User: The target, a DUF3368 domain-containing protein from Cyanophyceae, has the sequence MIDEQLGRQIAIEHNLKITGILGILIEAKRQGFIPLVKPILDDLINIAQFWVNPSLYNRILSIVRES

The starting nanobody is QVQLVESGGGLVQAGGSLRLSCAVSGRTFGIIYNGWFRQAPGKEREFVAGITSFSGRTYVADSAKGRFTISRDNAKNSVYLQMDSLKPEDTALYYCAALALKPSILTLVLTLPAYWGQGTQVTVSS

Predicted starting complex, target first:
């Protein structure tokens, strides 16, 4: 049975997509393109139904100093 | 893939008003944020106002707070900047910008997927 390996591969790909999006938001704030990450990140989670691990959510807000 | 065209700039006296328009075309469904920026000669480009695509939440820089309002018309694929109580210090080239996510975005972070217009001049005389 390969269900365990397929499930892990799907989780890895999702995590890579989320990490990429979060990196874009951090860089956009660093460049002054957006004033805040939190509202956009919250929109992605609450409206676009992206799932972000709560520990990662808090860490990202700490990194951009919006906690 | 996304094209932005600003209009509505011009010469106006202090205390006057202008409405800037930004027509957005191309692959617009991936846009998550639109912004207005300005650059005066010899200065760095600075944020003026922004609006989120999903919730429509708006942000205005402190220098423009209470005077400028950003809005969006999804039916026309347009973003607007209403500028009231204009001051000579608001004289600048104003740019519309968009941040867009692509379906296949990965963890590479070196190039921001941002799109810029060519700008529209606003000149405020005293």
């Amino acid at each position: 049975m390969i269900d365990e390996q397929l499930g892990r591969q799907i989780a890895i790909e999702h995590n890579l997509k989320i990490t990429g999006i979060l990196g874009i938001l951090i860089e956009a704030k660093r460049q002054g393109f957006i004033p805040l990450v939190k509202p956009i990140l919250d929109d992605l989670i609450n409206i676009a139904q992206f799932w972000v691990n709560p520990s990662l959510y808090n860490r990202i807000l700490s990194i951009v100093r919006e906690s | 893939q996304v094209q932005l065209v600003e209009s509505g700039g011009g010469l106006v006296q202090a205390g006057g008003s202008l409405r800037l328009s930004c027509a957005v075309s191309g692959r617009t469904f991936g846009i998550i944020y639109n912004g207005w920026f300005r650059q005066a000669p010899g200065k760095e480009r600075e944020f003026v106002a922004g609006i989120t695509s999903f919730s429509g939440r708006t942000y205005v820089a402190d220098s423009a707070k209470g005077r400028f309002t950003i809005s969006r018309d999804n039916a026309k694929n347009s973003v607007y900047l209403q500028m009231d109580s204009l001051k000579p210090e608001d004289t600048a080239l104003y740019y519309c910008a968009a941040l867009a996510l692509k379906p296949s975005i990965l963890t590479l972070v070196l190039t921001l997927p941002a799109y810029w217009g060519q700008g529209t001049q606003v000149t405020v005389s005293s």

Where do they meet?

Reply: On a largely helical target surface, where I21, I24, A28, I40 and I47 and the loop residues F33 to L36 offer hydrophobic contact, and D43 accepts hydrogen bonds. Numbering is sequential along each chain, not an antibody scheme. All structures and outcomes here are computed, and none is measured. Each mutant alters the template, the best nanobody so far.

User: Binder F54 touches target D43, I47 and A48, and binder L112 touches target I24, A28 and F33. What do F54→L and L112→K do to the complex?

Reply: They strengthen it in the prediction, giving a new template. L54 keeps D43 and I47, while K112 loses steady contact. Elsewhere CDR3 gains target L44 and K17, including a backbone hydrogen bond, so the loop may settle better.

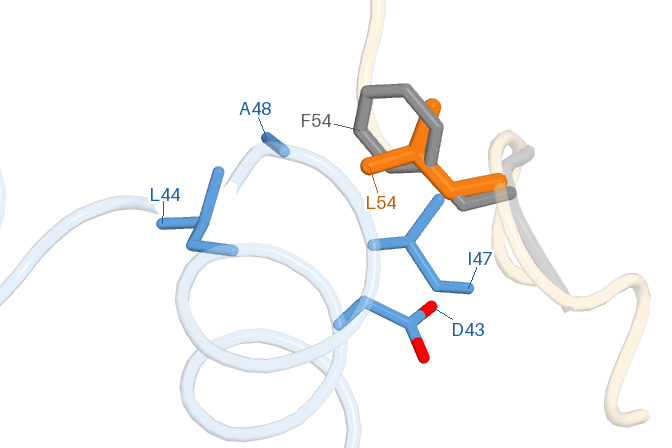
F54→L beside target D43, L44, I47 and A48, with the old side chain gray, the new one orange and the target blue. In every panel, a dashed line is a polar contact in that particular model; the text follows the consensus of the predictions, so the two can differ.

User: In CDR2, S55 hydrogen-bonds to target D43, and Y59 lies against target P35, L36 and P39. Do S55→K and Y59→I make a stronger or weaker candidate?

Reply: Far weaker, it seems, with no reliable binding mode predicted. Losing serine's hydroxyl or tyrosine's broad ring could each be responsible.

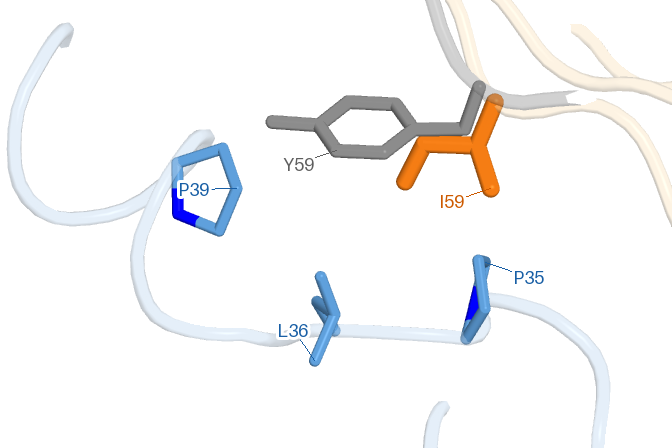
Y59→I near target P35, L36 and P39.

User: CDR1's I32 touches target I40. Does I32→P hurt binding, paired with S55→D at the D43 contact?

Reply: Yes, predicted binding suffers badly, and the nanobody cannot be confidently placed. Aspartate probably repels D43, and proline may distort CDR1.

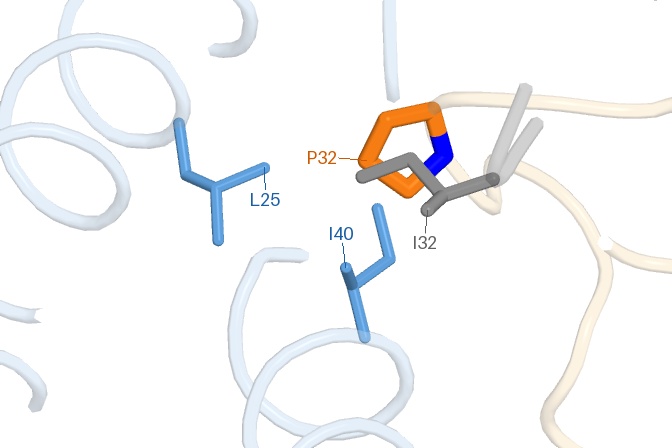
I32→P near target L25 and I40.

User: T52 also hydrogen-bonds to target D43. With T52→S, plus Y59→E at the target's prolines, is the binder tighter or looser?

Reply: Much looser, by prediction, with no dependable pose. Serine retains a hydroxyl, so I suspect the charge replacing a ring on a nonpolar patch.

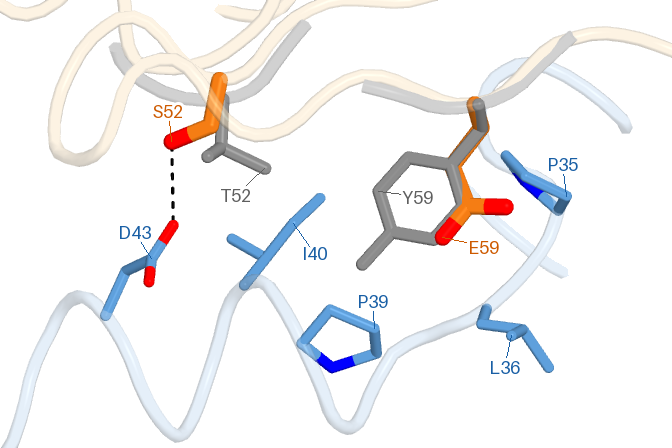
Y59→E and T52→S near target P35, L36, P39, I40 and D43.

User: Are I32→L, beside target I40, and P113→S, where CDR3 touches target I24, deleterious?

Reply: No, they are predicted to help, and this becomes the template. L32 adds target L44 and S113 keeps I24. Binder L110 gains target E27, A28 and Q31, although L101 loses I24 and L44 and the K17 hydrogen bond goes. Removing proline may let CDR3 reseat, but neither change is tested alone.

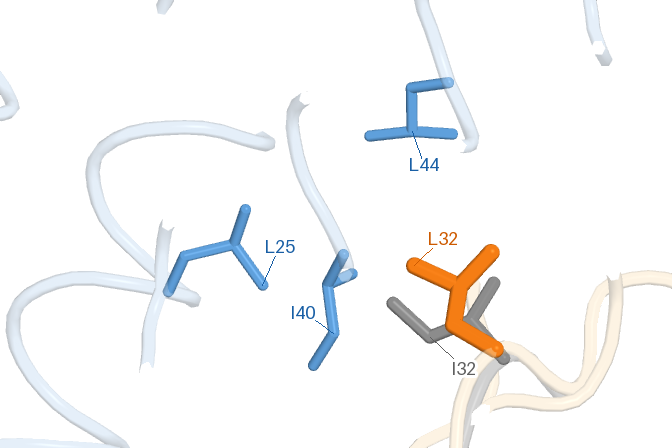
I32→L near target L25, I40 and L44.

User: T52 bonds to target D43, and L54 touches D43 and I47. What do T52→F and L54→I do?

Reply: They weaken the modelled complex. I54 keeps those contacts, while F52 trades its hydrogen bond for target P35, P39 and I40. Binder Y33 loses I40 and Y59 loses P39, suggesting that the ring crowds its neighbours.

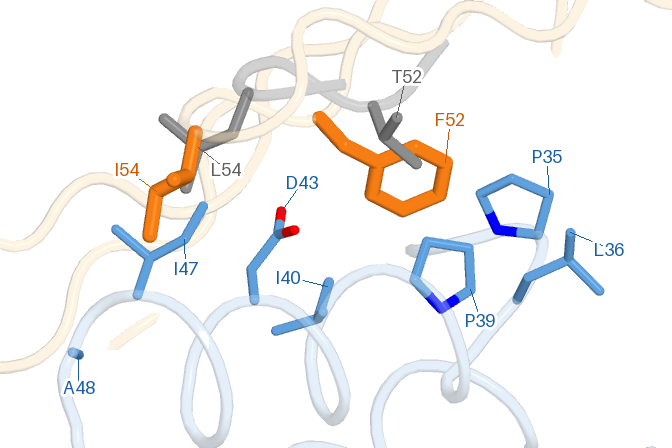
T52→F and L54→I by target P35, L36, P39, I40, D43, I47 and A48.

User: CDR3's L99 rests on target F33. Would L99→E, with L54→K beside target D43 and I47, be stronger or weaker?

Reply: Far weaker, it seems, as no convincing complex is predicted. Both put charges against hydrophobic side chains, where shedding water is probably costly.

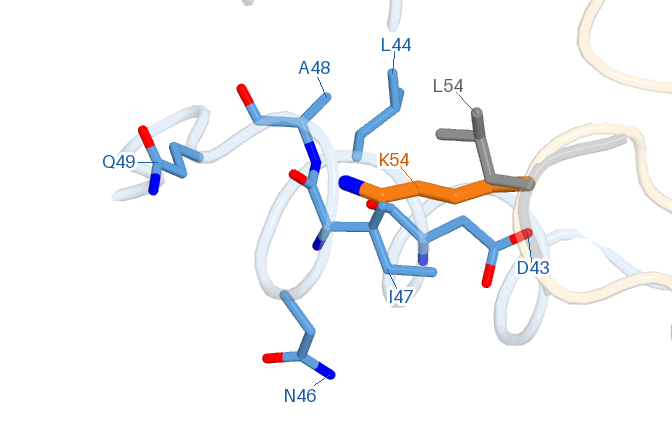
L54→K laid onto the earlier pose, near target D43, L44, N46, I47, A48 and Q49.

User: Binder L108 covers target G20, I21 and I24, and L110 covers E27, A28 and Q31. Do L108→I and L110→Q hurt?

Reply: Yes, they hurt predicted binding. Neither new residue holds a steady contact. Isoleucine's earlier branching and glutamine's polarity may both suit this helix less well.

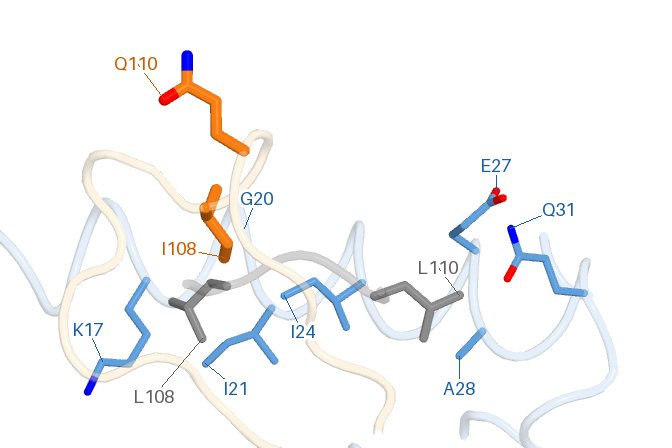
L108→I and L110→Q near target K17, G20, I21, I24, E27, A28 and Q31.

User: Binder L101 touches target I21. Is L101→I, with L110→F over target E27, A28 and Q31, tighter or looser?

Reply: Tighter in the model, and both changes enter the template. I101 keeps I21, while F110 keeps its partners and adds target F33. Binder L99 gains I24 and A28, though L32 loses L44. The ring plausibly extends the hydrophobic cluster, but the credit cannot be divided.

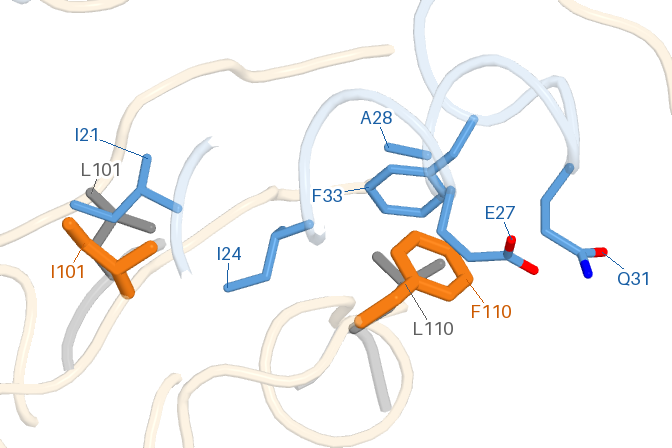
L110→F and L101→I among target I21, I24, E27, A28, Q31 and F33.

User: Binder F29, in CDR1, and P103, in CDR3, have no lasting target contact. Are F29→S and P103→L deleterious?

Reply: Yes, they are predicted to be. S29 stays clear and L103 reaches target F50, but binder L99 and L108 lose I24, and F110 loses E27. The loops may shift, though the cause is uncertain.

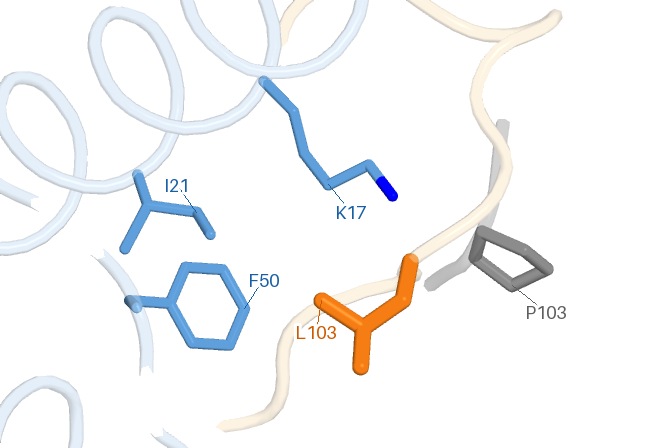
P103→L near target K17, I21 and F50.

User: Binder S104 also lacks steady contact. What do P103→L and S104→D do together?

Reply: They sharply weaken the predicted complex. L103 meets target K17 and D104 finds no partner. Binder F110 gains K17 and G20, while L99 loses I24 and Y59 loses P35. Aspartate may reshape CDR3 indirectly.

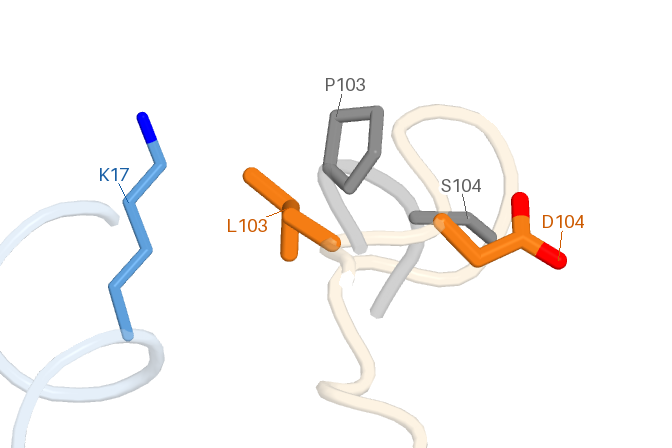
P103→L and S104→D near target K17.

User: Binder Y33 touches target I34, P35 and I40, and I101 touches I21. Are Y33→M and I101→A stronger or weaker?

Reply: Much weaker, the prediction suggests. M33 loses P35, while A101 still reaches I21. Smaller side chains probably fill the interface less well, though the contacts explain little of so large a drop.

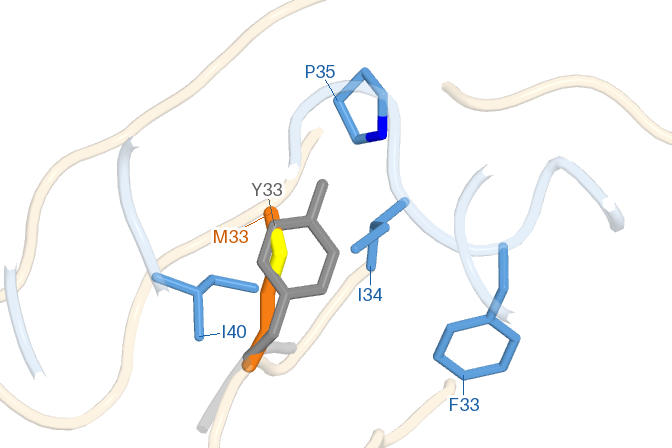
Y33→M near target F33, I34, P35 and I40.

User: Binder L108 now touches target K17, G20 and I24, and V109 grazes I24. Do L108→F and V109→N hurt?

Reply: No, predicted binding is essentially unchanged, so the template stays. F108 adds I21, and N109 still only brushes I24. The flat surface at glycine may leave room for a ring.

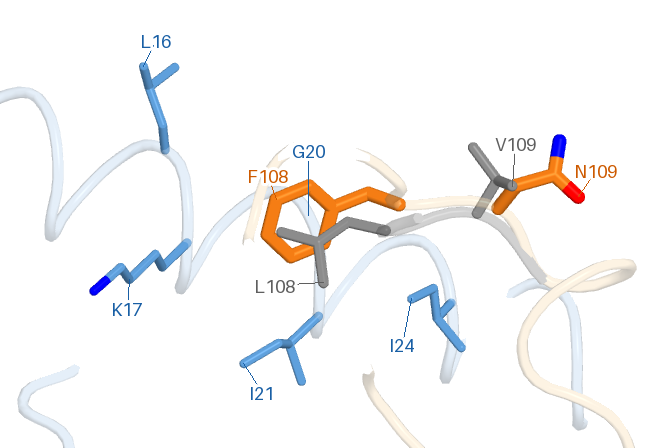
L108→F and V109→N near target L16, K17, G20, I21 and I24.

User: Binder T107, like P103, has no regular target partner. Is P103→L with T107→D tighter or looser?

Reply: Neither; predicted affinity is about that of the template, which stands. L103 just skims target K17, and D107 stays clear. Leucine at 103 can thus be tolerated, which casts suspicion on its earlier partners, F29→S and S104→D.

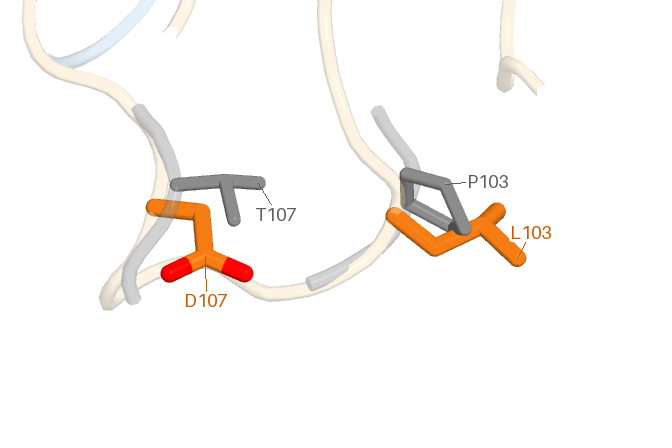
P103→L and T107→D, with no target residue close enough to draw.

User: CDR3's A114 touches target F33. Is A114→F deleterious, alongside L108→F at target K17, G20 and I24?

Reply: Yes, severely so in the model. F114 adds target E27, A28 and Q31, but F108 keeps only I24, and binder L99 loses I24. Since F108 is tolerated alongside N109, the likelier problem is F114 crowding the patch that F110 occupies.

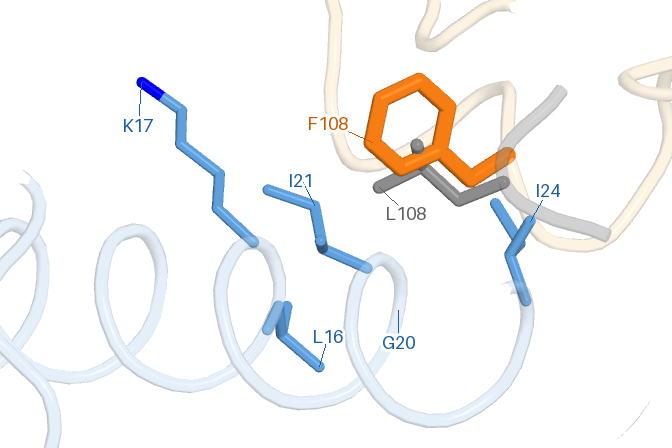
L108→F near target L16, K17, G20, I21 and I24.

User: Binder Y33 covers target I34, P35 and I40, and F110 covers E27, A28, Q31 and F33. What do Y33→D and F110→W do?

Reply: They greatly weaken predicted binding, leaving no trustworthy pose. Aspartate is a poor match for a nonpolar patch, and tryptophan may be too bulky.

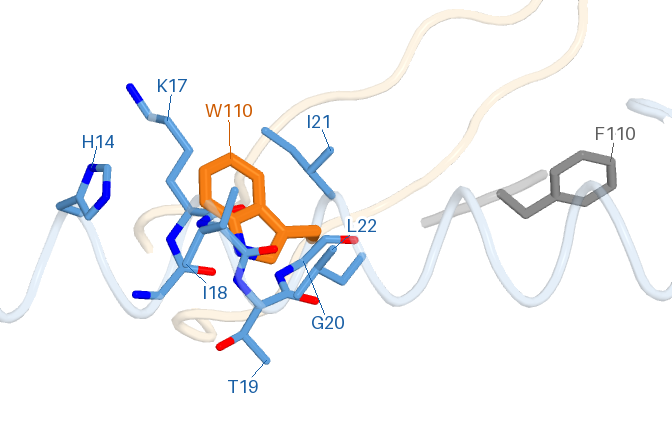
F110→W laid onto the earlier pose, with target H14 and L16 through L22.

User: Binder A98 grazes target F33, and L99 touches I24, A28 and F33. Would A98→W with L99→I be stronger or weaker?

Reply: Far weaker, it seems; the prediction settles on no clear placement. Tryptophan may not fit at the base of CDR3, and isoleucine may lack leucine's reach.

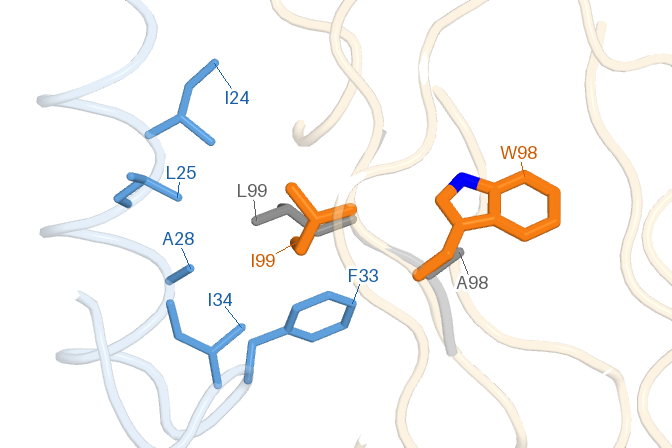
L99→I and A98→W laid onto the earlier pose, near target I24, L25, A28, F33 and I34.

User: Which design is best overall?

Reply: The one carrying I32→L, F54→L, L101→I, L110→F, L112→K and P113→S, predicted to bind far better than the start, with a confidently modelled interface: QVQLVESGGGLVQAGGSLRLSCAVSGRTFGILYNGWFRQAPGKEREFVAGITSLSGRTYVADSAKGRFTISRDNAKNSVYLQMDSLKPEDTALYYCAALAIKPSILTLVFTKSAYWGQGTQVTVSS

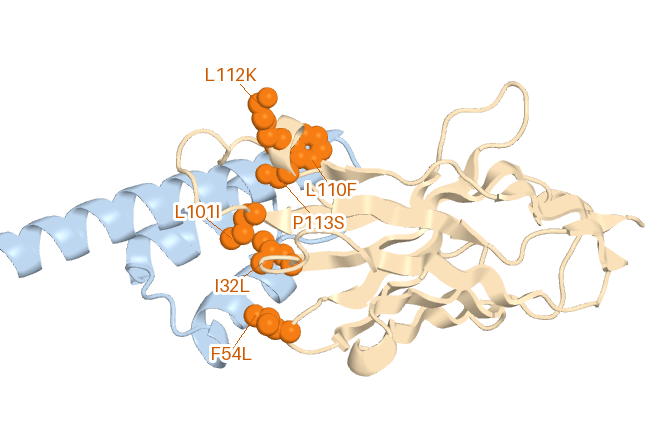
The final complex, target pale blue and binder pale orange, with side chains that differ from the start as orange spheres.

User: What does this target want from a binder?

Reply: The predictions favor a close-fitting hydrophobic surface with a polar anchor. Target F33 is surrounded by binder L99 and F110, the framework aromatics F37 and W116, and small alanines at 97 and 114. Binder I101 and a leucine or phenylalanine at 108 cover the helix bearing I21 and I24. Tyrosines at 33 and 59 flank target P35, and leucines at 32 and 54 meet I40 and I47. The small hydroxyl residues T52 and S55 hydrogen-bond to D43.

The predictions disfavor charges at binder 33, 54, 55, 59 and 99, aspartate at 104, proline at 32, and large rings at 52, 98 and 114. Binder 107, 109 and 112 appear to tolerate polar residues. Because the changes come in pairs, these single-position preferences remain inferences.